Fitting a nanobody to an iron-containing alcohol dehydrogenase

One phenylalanine stands out at this site: it projects from a target helix, among other hydrophobic side chains, and meets two loops of the starting nanobody at once. The target is the iron-containing alcohol dehydrogenase of Desulfosarcina cetonica, possibly just one domain of it.

Target sequence: MAFSNASLGLDHALAHSLGGKLDVAHGLIHPVLLPSVMRFNLPSCVEKMANIGEIIIGRRLSGAEATAREGIARLEAFFADFNISTRLRDIVSDCDVLPKICEMALHDTCLVTNPREADVDAMLDICKACW

Starting nanobody, 121 residues: QVQLQESGGGLEQPGGSLRLSCATSGVGFSPNDMGWYRQAPGKQRELVATFSSDGRTNYADFVEGRFTISRDNAKNTVYLQMNGLRPEDTAVYYCHAAFLLRIFGMRFDYWGQGTQVTVSS

Modelled complex:
Amino acid sequence: MAFSNASLGLDHALAHSLGGKLDVAHGLIHPVLLPSVMRFNLPSCVEKMANIGEIIIGRRLSGAEATAREGIARLEAFFADFNISTRLRDIVSDCDVLPKICEMALHDTCLVTNPREADVDAMLDICKACW
Amino acid sequence: QVQLQESGGGLEQPGGSLRLSCATSGVGFSPNDMGWYRQAPGKQRELVATFSSDGRTNYADFVEGRFTISRDNAKNTVYLQMNGLRPEDTAVYYCHAAFLLRIFGMRFDYWGQGTQVTVSS
């Protein structure tokens, strides 16, 4: 069973909107979004993100933020080692659709559980960060 | 990049034995599950045996006790000891590894390039 974590509501909201708009499987979308969404959420949920990081790297570092950031880096290394695409441009052919995708995500019920408030501009910044 | 490298195939007589091995390299993560599949010409790829990270094994019915899968976790290597070989065992044997990111519910499957096993009729 997948670990359900409210800290990832924005990831689900964006993935639902991308998958629905572009008819792309969610499994291809999550590796692209997860690291950037985790970084976005980190300031608002350091301990929760550190718990996730500890699970990924198998230990706790000297600080919660350090543990969380190492977890994100290890996740990125996992995707790179397995040649899993992490670029949004690999699944979105026309970046002009991104503002509409972000508007759809703003209204997705999964967004309610995200620990950090995200408006369309923040979502666009996340998309740009993983482009 | 993750690589799965099979070895140990070849030509054998009915009743003979072969030992296949498959090493995982190019990654800093150990596979959760490893296994062997085979594909004869004109047929679909089929499961032969699996070895999960928790030690559980599973064998296809056609194996009938003739093959034994084993795993060396320190080397990220899986082996298939094939005894009592029959002509119908002739196929390309593929190593498989599954990597899980359980916290996110993700599964990634990787395959080797295959090693030919031929059993004379």

That phenylalanine is target F78. Numbering is sequential along each chain and follows no antibody scheme. Every structure and binding change here is a computer prediction, and none is measured. Each variant mutates the nanobody and is compared with the baseline, the best design up to that point.

1. Problem: Binder Y110, in CDR3, rests against target F82 and hydrogen-bonds to its backbone. Is the Y110Q variant predicted to be a stronger or weaker binder than the baseline? Solution: Stronger, and it becomes the baseline. Glutamine loses the hydrogen bond and only grazes F82. However, binder F108 gains target F79 and F82, and binder I103 gains target I56, while binder L101 loses F79. Removing the ring may let CDR3 settle more favorably.

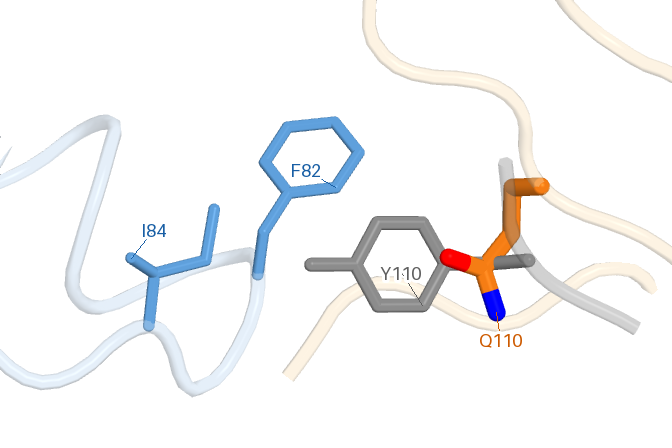
Y110Q near target F82 and I84, with the old side chain gray, the new one orange and target residues blue. In every panel, a dashed line is a polar contact in that particular model; some don't hold up in repeat predictions, and the text doesn't count them.

2. Problem: Binder F99, in CDR3, lies against target F78 and F82. Is F99I expected to be affinity-enhancing or affinity-reducing? Solution: Expected to be sharply reducing. No reliable bound structure emerges, so there are no new contacts to inspect. A branched aliphatic side chain may be a poor substitute for a flat ring between these phenylalanines.

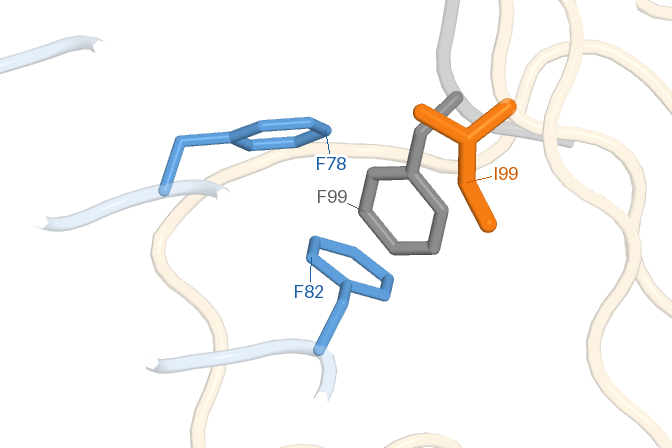
F99I with target F78 and F82.

3. Problem: I only have budget for variants predicted to improve binding. Does F99V, replacing the same ring against target F78 and F82, qualify? Solution: It doesn't; predicted binding goes down. Valine still reaches both rings, though binder V27 loses target D81. The missing aromatic surface is a plausible cause, but the contacts do not explain why valine fares less badly than isoleucine.

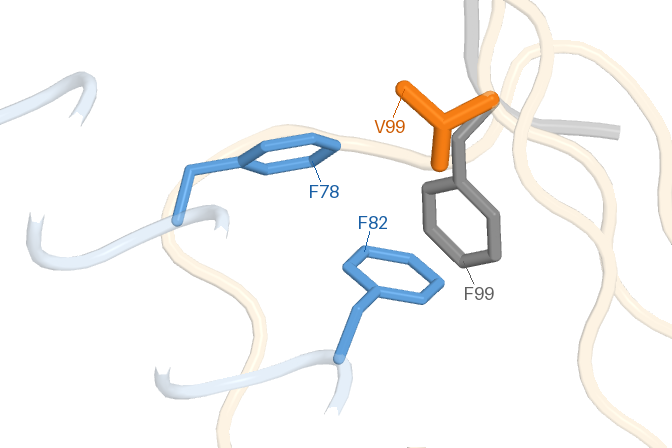
F99V with target F78 and F82.

4. Problem: Binder F108, in CDR3, covers target F78, F79, F82 and I84. Would F108P be predicted to mature affinity? Solution: No, it severely erodes predicted affinity, and the complex cannot be modelled with confidence. Proline removes a broad ring from this hydrophobic patch and restricts the backbone; either could be responsible.

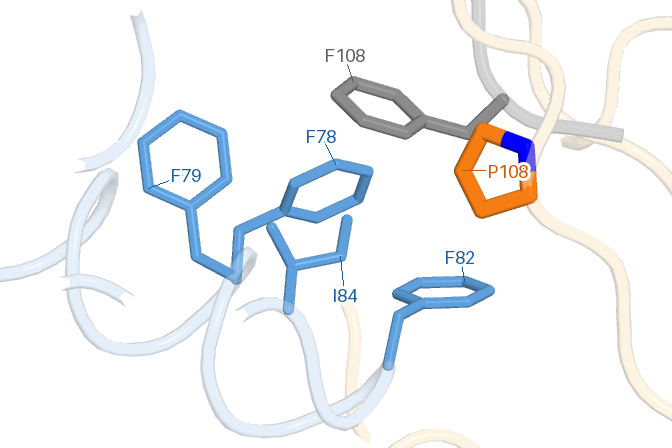
F108P with target F78, F79, F82 and I84.

5. Problem: In CDR3, binder I103 contacts target I52, I55 and I56, with a backbone hydrogen bond to target S4. Binder M106 touches target H30 and F79. Should I103L+M106R bind more strongly or more weakly than the baseline? Solution: Far more weakly, by prediction, with no dependable binding geometry. Leucine changes the branching, and arginine brings charge to a largely nonpolar surface, but their effects cannot be separated.

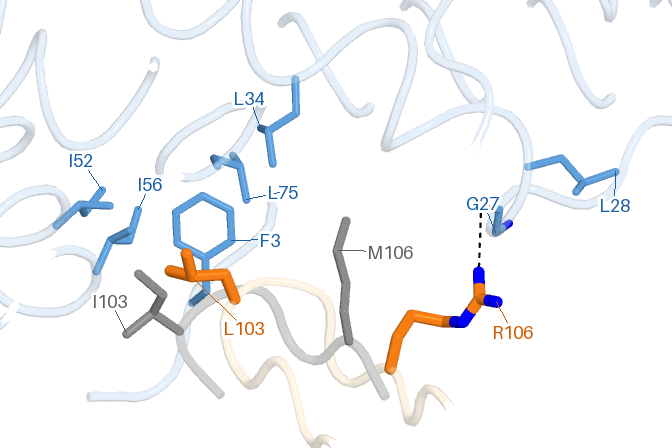
I103L+M106R with target residues including F3, L34, I52, I56 and L75.

6. Problem: Binder V27, in CDR1, sits against target D81 and F82. Do we expect V27M to enhance or reduce affinity? Solution: We expect it to reduce affinity. Methionine keeps both partners, while binder F104, over in CDR3, loses target I52. The longer, more flexible side chain may shift the nanobody without gaining anything locally.

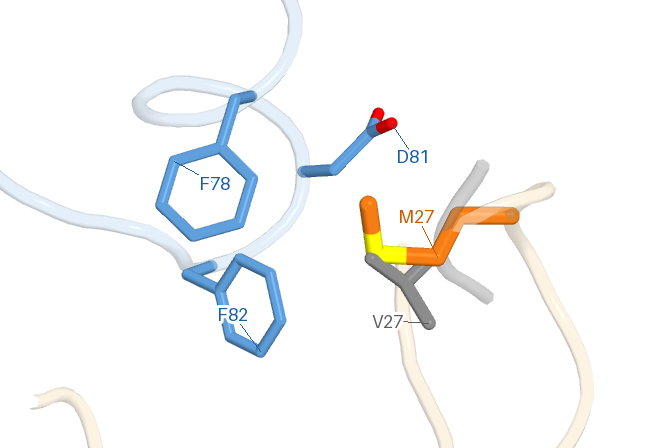
V27M with target F78, D81 and F82.

7. Problem: Binder I103 nestles against target I52, I55 and I56, its backbone bonded to target S4. If only predicted improvements are worth making, does I103H qualify? Solution: It doesn't; predicted binding drops steeply, and no trustworthy arrangement of the complex is found. A polar ring probably suits this cluster of isoleucines poorly.

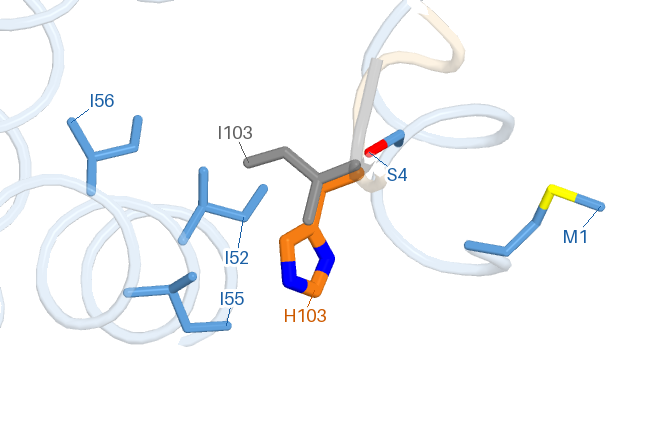
I103H with target M1, S4, I52, I55 and I56.

8. Problem: Binder F108 spans target F78, F79, F82 and I84. Would F108W count as affinity-maturing in the prediction? Solution: No, it erodes modelled affinity. Tryptophan touches the same residues, so the contacts alone give no explanation. Its fused rings may be too wide to sit comfortably here.

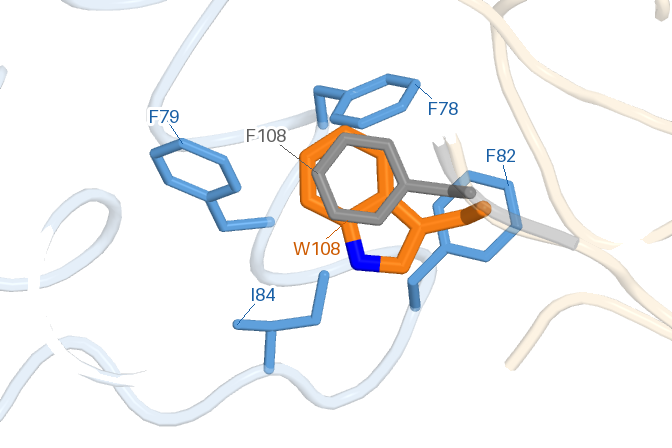
F108W with target F78, F79, F82 and I84.

9. Problem: Binder F99 leans on target F78 and F82. Is F99W a stronger or weaker predicted binder than the baseline? Solution: Stronger, and it is carried forward. The partners are unchanged, but tryptophan probably offers them more flat surface. Taken with the isoleucine and valine variants, this suggests that position 99 favors an aromatic side chain.

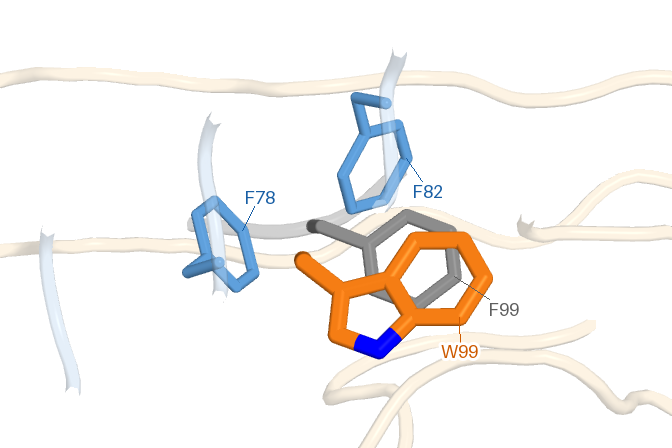
F99W with target F78 and F82.

10. Problem: Binder I103 now touches target F3, I52, I55 and I56, while binder F108 covers target F78, F79, F82 and I84. Is I103Y+F108M expected to enhance or reduce affinity? Solution: Expected to reduce it greatly. Tyrosine hydrogen-bonds to target N5 and keeps I52, but leaves F3, I55 and I56. Methionine retains the old ring's partners. Binder V27 gains target F82, and binder M106 gains target M1 and F3. These additions apparently fail to offset poorer hydrophobic packing, though neither mutation can be blamed alone.

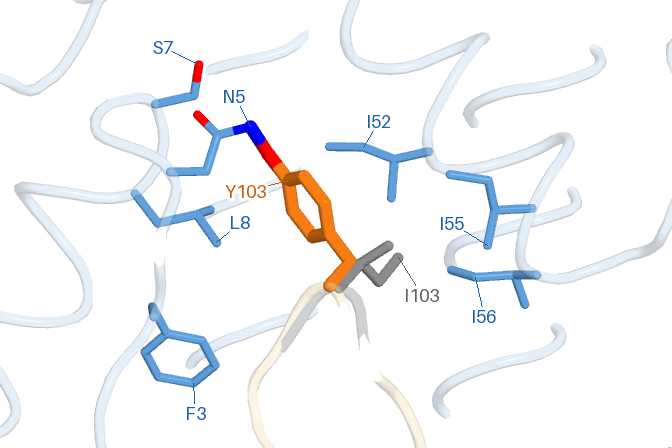
The I103Y mutation with target residues including F3, N5, I52, I55 and I56.

11. Problem: Again binder I103 meets target F3, I52, I55 and I56, and binder F108 meets target F78, F79, F82 and I84. Does I103P+F108Y earn a place in a budget reserved for predicted improvements? Solution: It does; predicted binding goes up, and both mutations enter the baseline. Proline keeps only I52 and I55, tyrosine preserves the phenylalanine's contacts, and binder L101 gains target L75 and F79. Proline may steady the loop while tyrosine maintains aromatic packing, but the credit belongs to the pair.

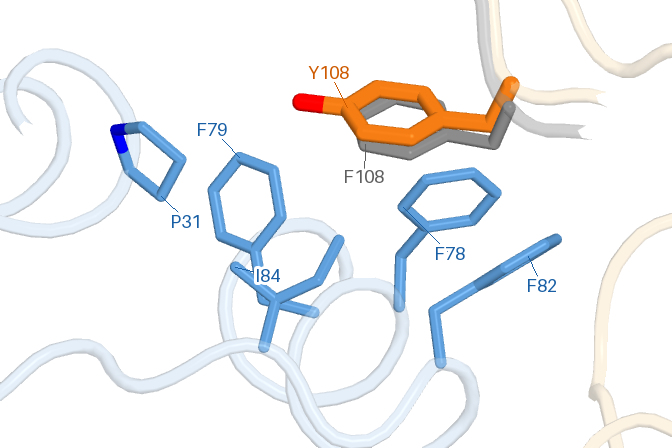
The F108Y mutation with target P31, F78, F79, F82 and I84.

12. Problem: Binder F29, in CDR1, contacts target I56, R74 and F78. Would F29I be a predicted affinity-maturing change? Solution: No, predicted affinity stays about flat, and the baseline stands. Isoleucine holds on to F78 alone. Hydrophobic contact with that ring may be most of what this position needs to supply.

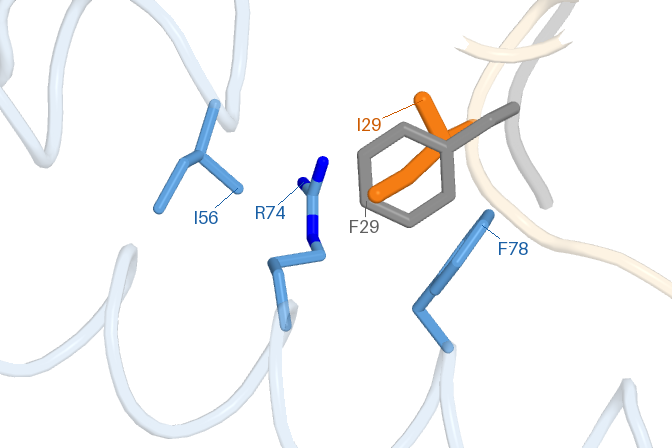
F29I with target I56, R74 and F78.

13. Problem: Binder F29 lies on target I56, R74 and F78, whereas binder R107, in CDR3, has no consistent target partner. Is F29L+R107I predicted to bind more strongly or more weakly than the baseline? Solution: Neither; it is about on par and is not kept. Leucine retains I56 and F78, and isoleucine merely brushes target M1. Both substitutions seem tolerated, although opposing effects could be cancelling.

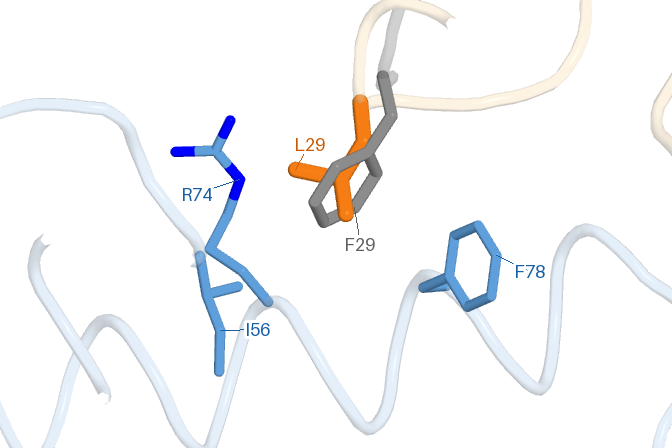
The F29L mutation with target I56, R74 and F78.

14. Problem: Binder F104, in CDR3, is surrounded by target F3, L8, L34, M38, I52, I56 and L75. Binder Y108 covers target F78, F79, F82 and I84. Is F104L+Y108K expected to be enhancing or reducing? Solution: Expected to be strongly reducing. Leucine touches only F3, L34 and F79, and lysine loses F79. Binder P103 gains target I56, but binder F29 loses it, binder W99 loses target F78, and binder V2 loses its backbone hydrogen bond to target D81. An underfilled pocket and a charge beside aromatic rings could both contribute.

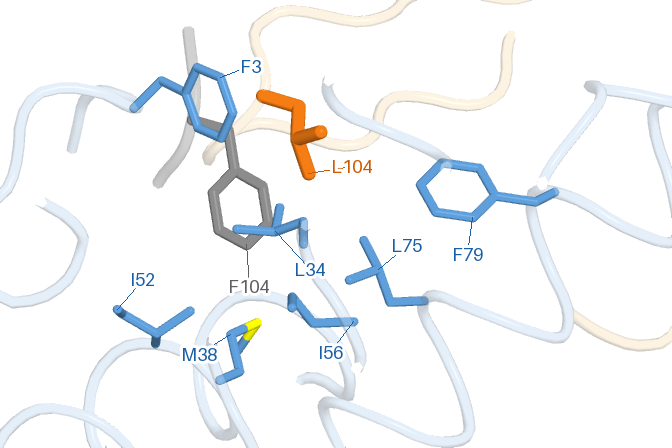
The F104L mutation with target F3, L34, M38, I52, I56, L75 and F79.

15. Problem: In CDR1, binder G28 makes a backbone hydrogen bond to target D81, and binder F29 contacts target I56, R74 and F78. With room in my budget only for predicted gains, does G28V+F29L qualify? Solution: It qualifies; predicted binding goes up, making this the baseline. Valine keeps the hydrogen bond and adds contact with target A77 and F78. Leucine keeps the old ring's partners, and binder Q1 gains a hydrogen bond to target N83. Fuller coverage of the helix is a plausible reason, though neither mutation is tested alone.

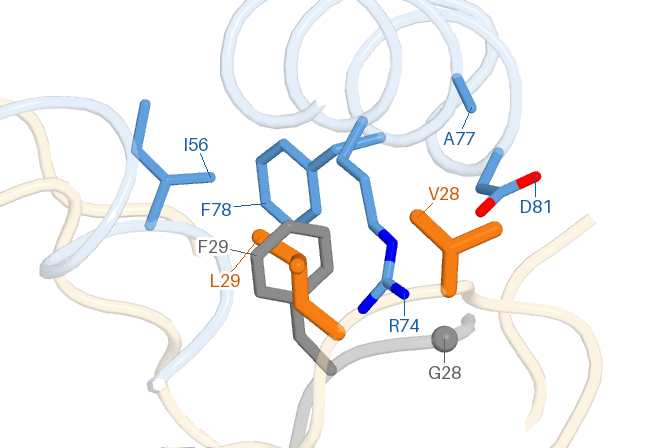
G28V+F29L with target I56, R74, A77, F78 and D81.

The best design overall carries G28V+F29L+F99W+I103P+F108Y+Y110Q. It is predicted to bind far better than the starting nanobody, and its interface is modelled with confidence.

Final sequence: QVQLQESGGGLEQPGGSLRLSCATSGVVLSPNDMGWYRQAPGKQRELVATFSSDGRTNYADFVEGRFTISRDNAKNTVYLQMNGLRPEDTAVYYCHAAWLLRPFGMRYDQWGQGTQVTVSS

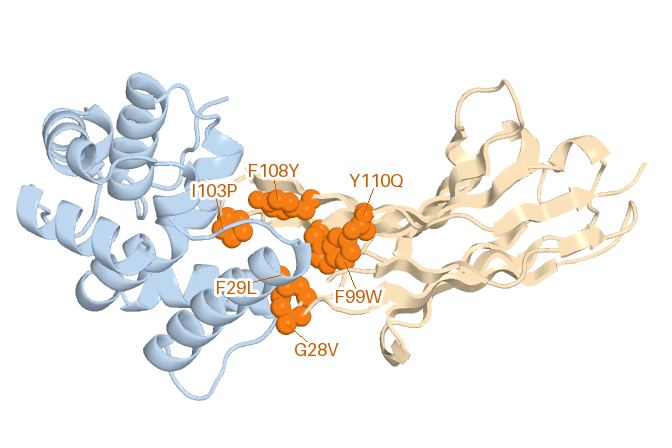
The final complex, with the target pale blue, the binder pale orange and side chains that differ from the start as orange spheres.

What does this target want from a binder? The predictions favor close hydrophobic coverage of target F78, F79 and F82. Binder position 99 does best with tryptophan, and position 108 with a single aromatic ring, supported by L101 and M106. Binder F104 occupies the pocket lined by target L34, M38 and L75 and is worth preserving, though it is replaced only alongside another mutation. Position 103 appears to suit a compact nonpolar residue against the target isoleucines, with proline favored in combination with Y108.

In CDR1, the predictions favor valine at 27 and the V28 and L29 pair, although position 29 accepts several hydrophobic shapes. Hydrogen bonds from the backbones of binder V2 and V28 to target D81, and from binder Q1 to target N83, secure the edge. At binder 110, glutamine is preferred to tyrosine despite making less contact.

The predictions disfavor branched aliphatic residues at binder 99, proline or tryptophan at 108, histidine at 103 and methionine at 27. With less certainty, since the evidence comes from paired mutations, they also argue against tyrosine at 103 and positive charge at 106 or 108.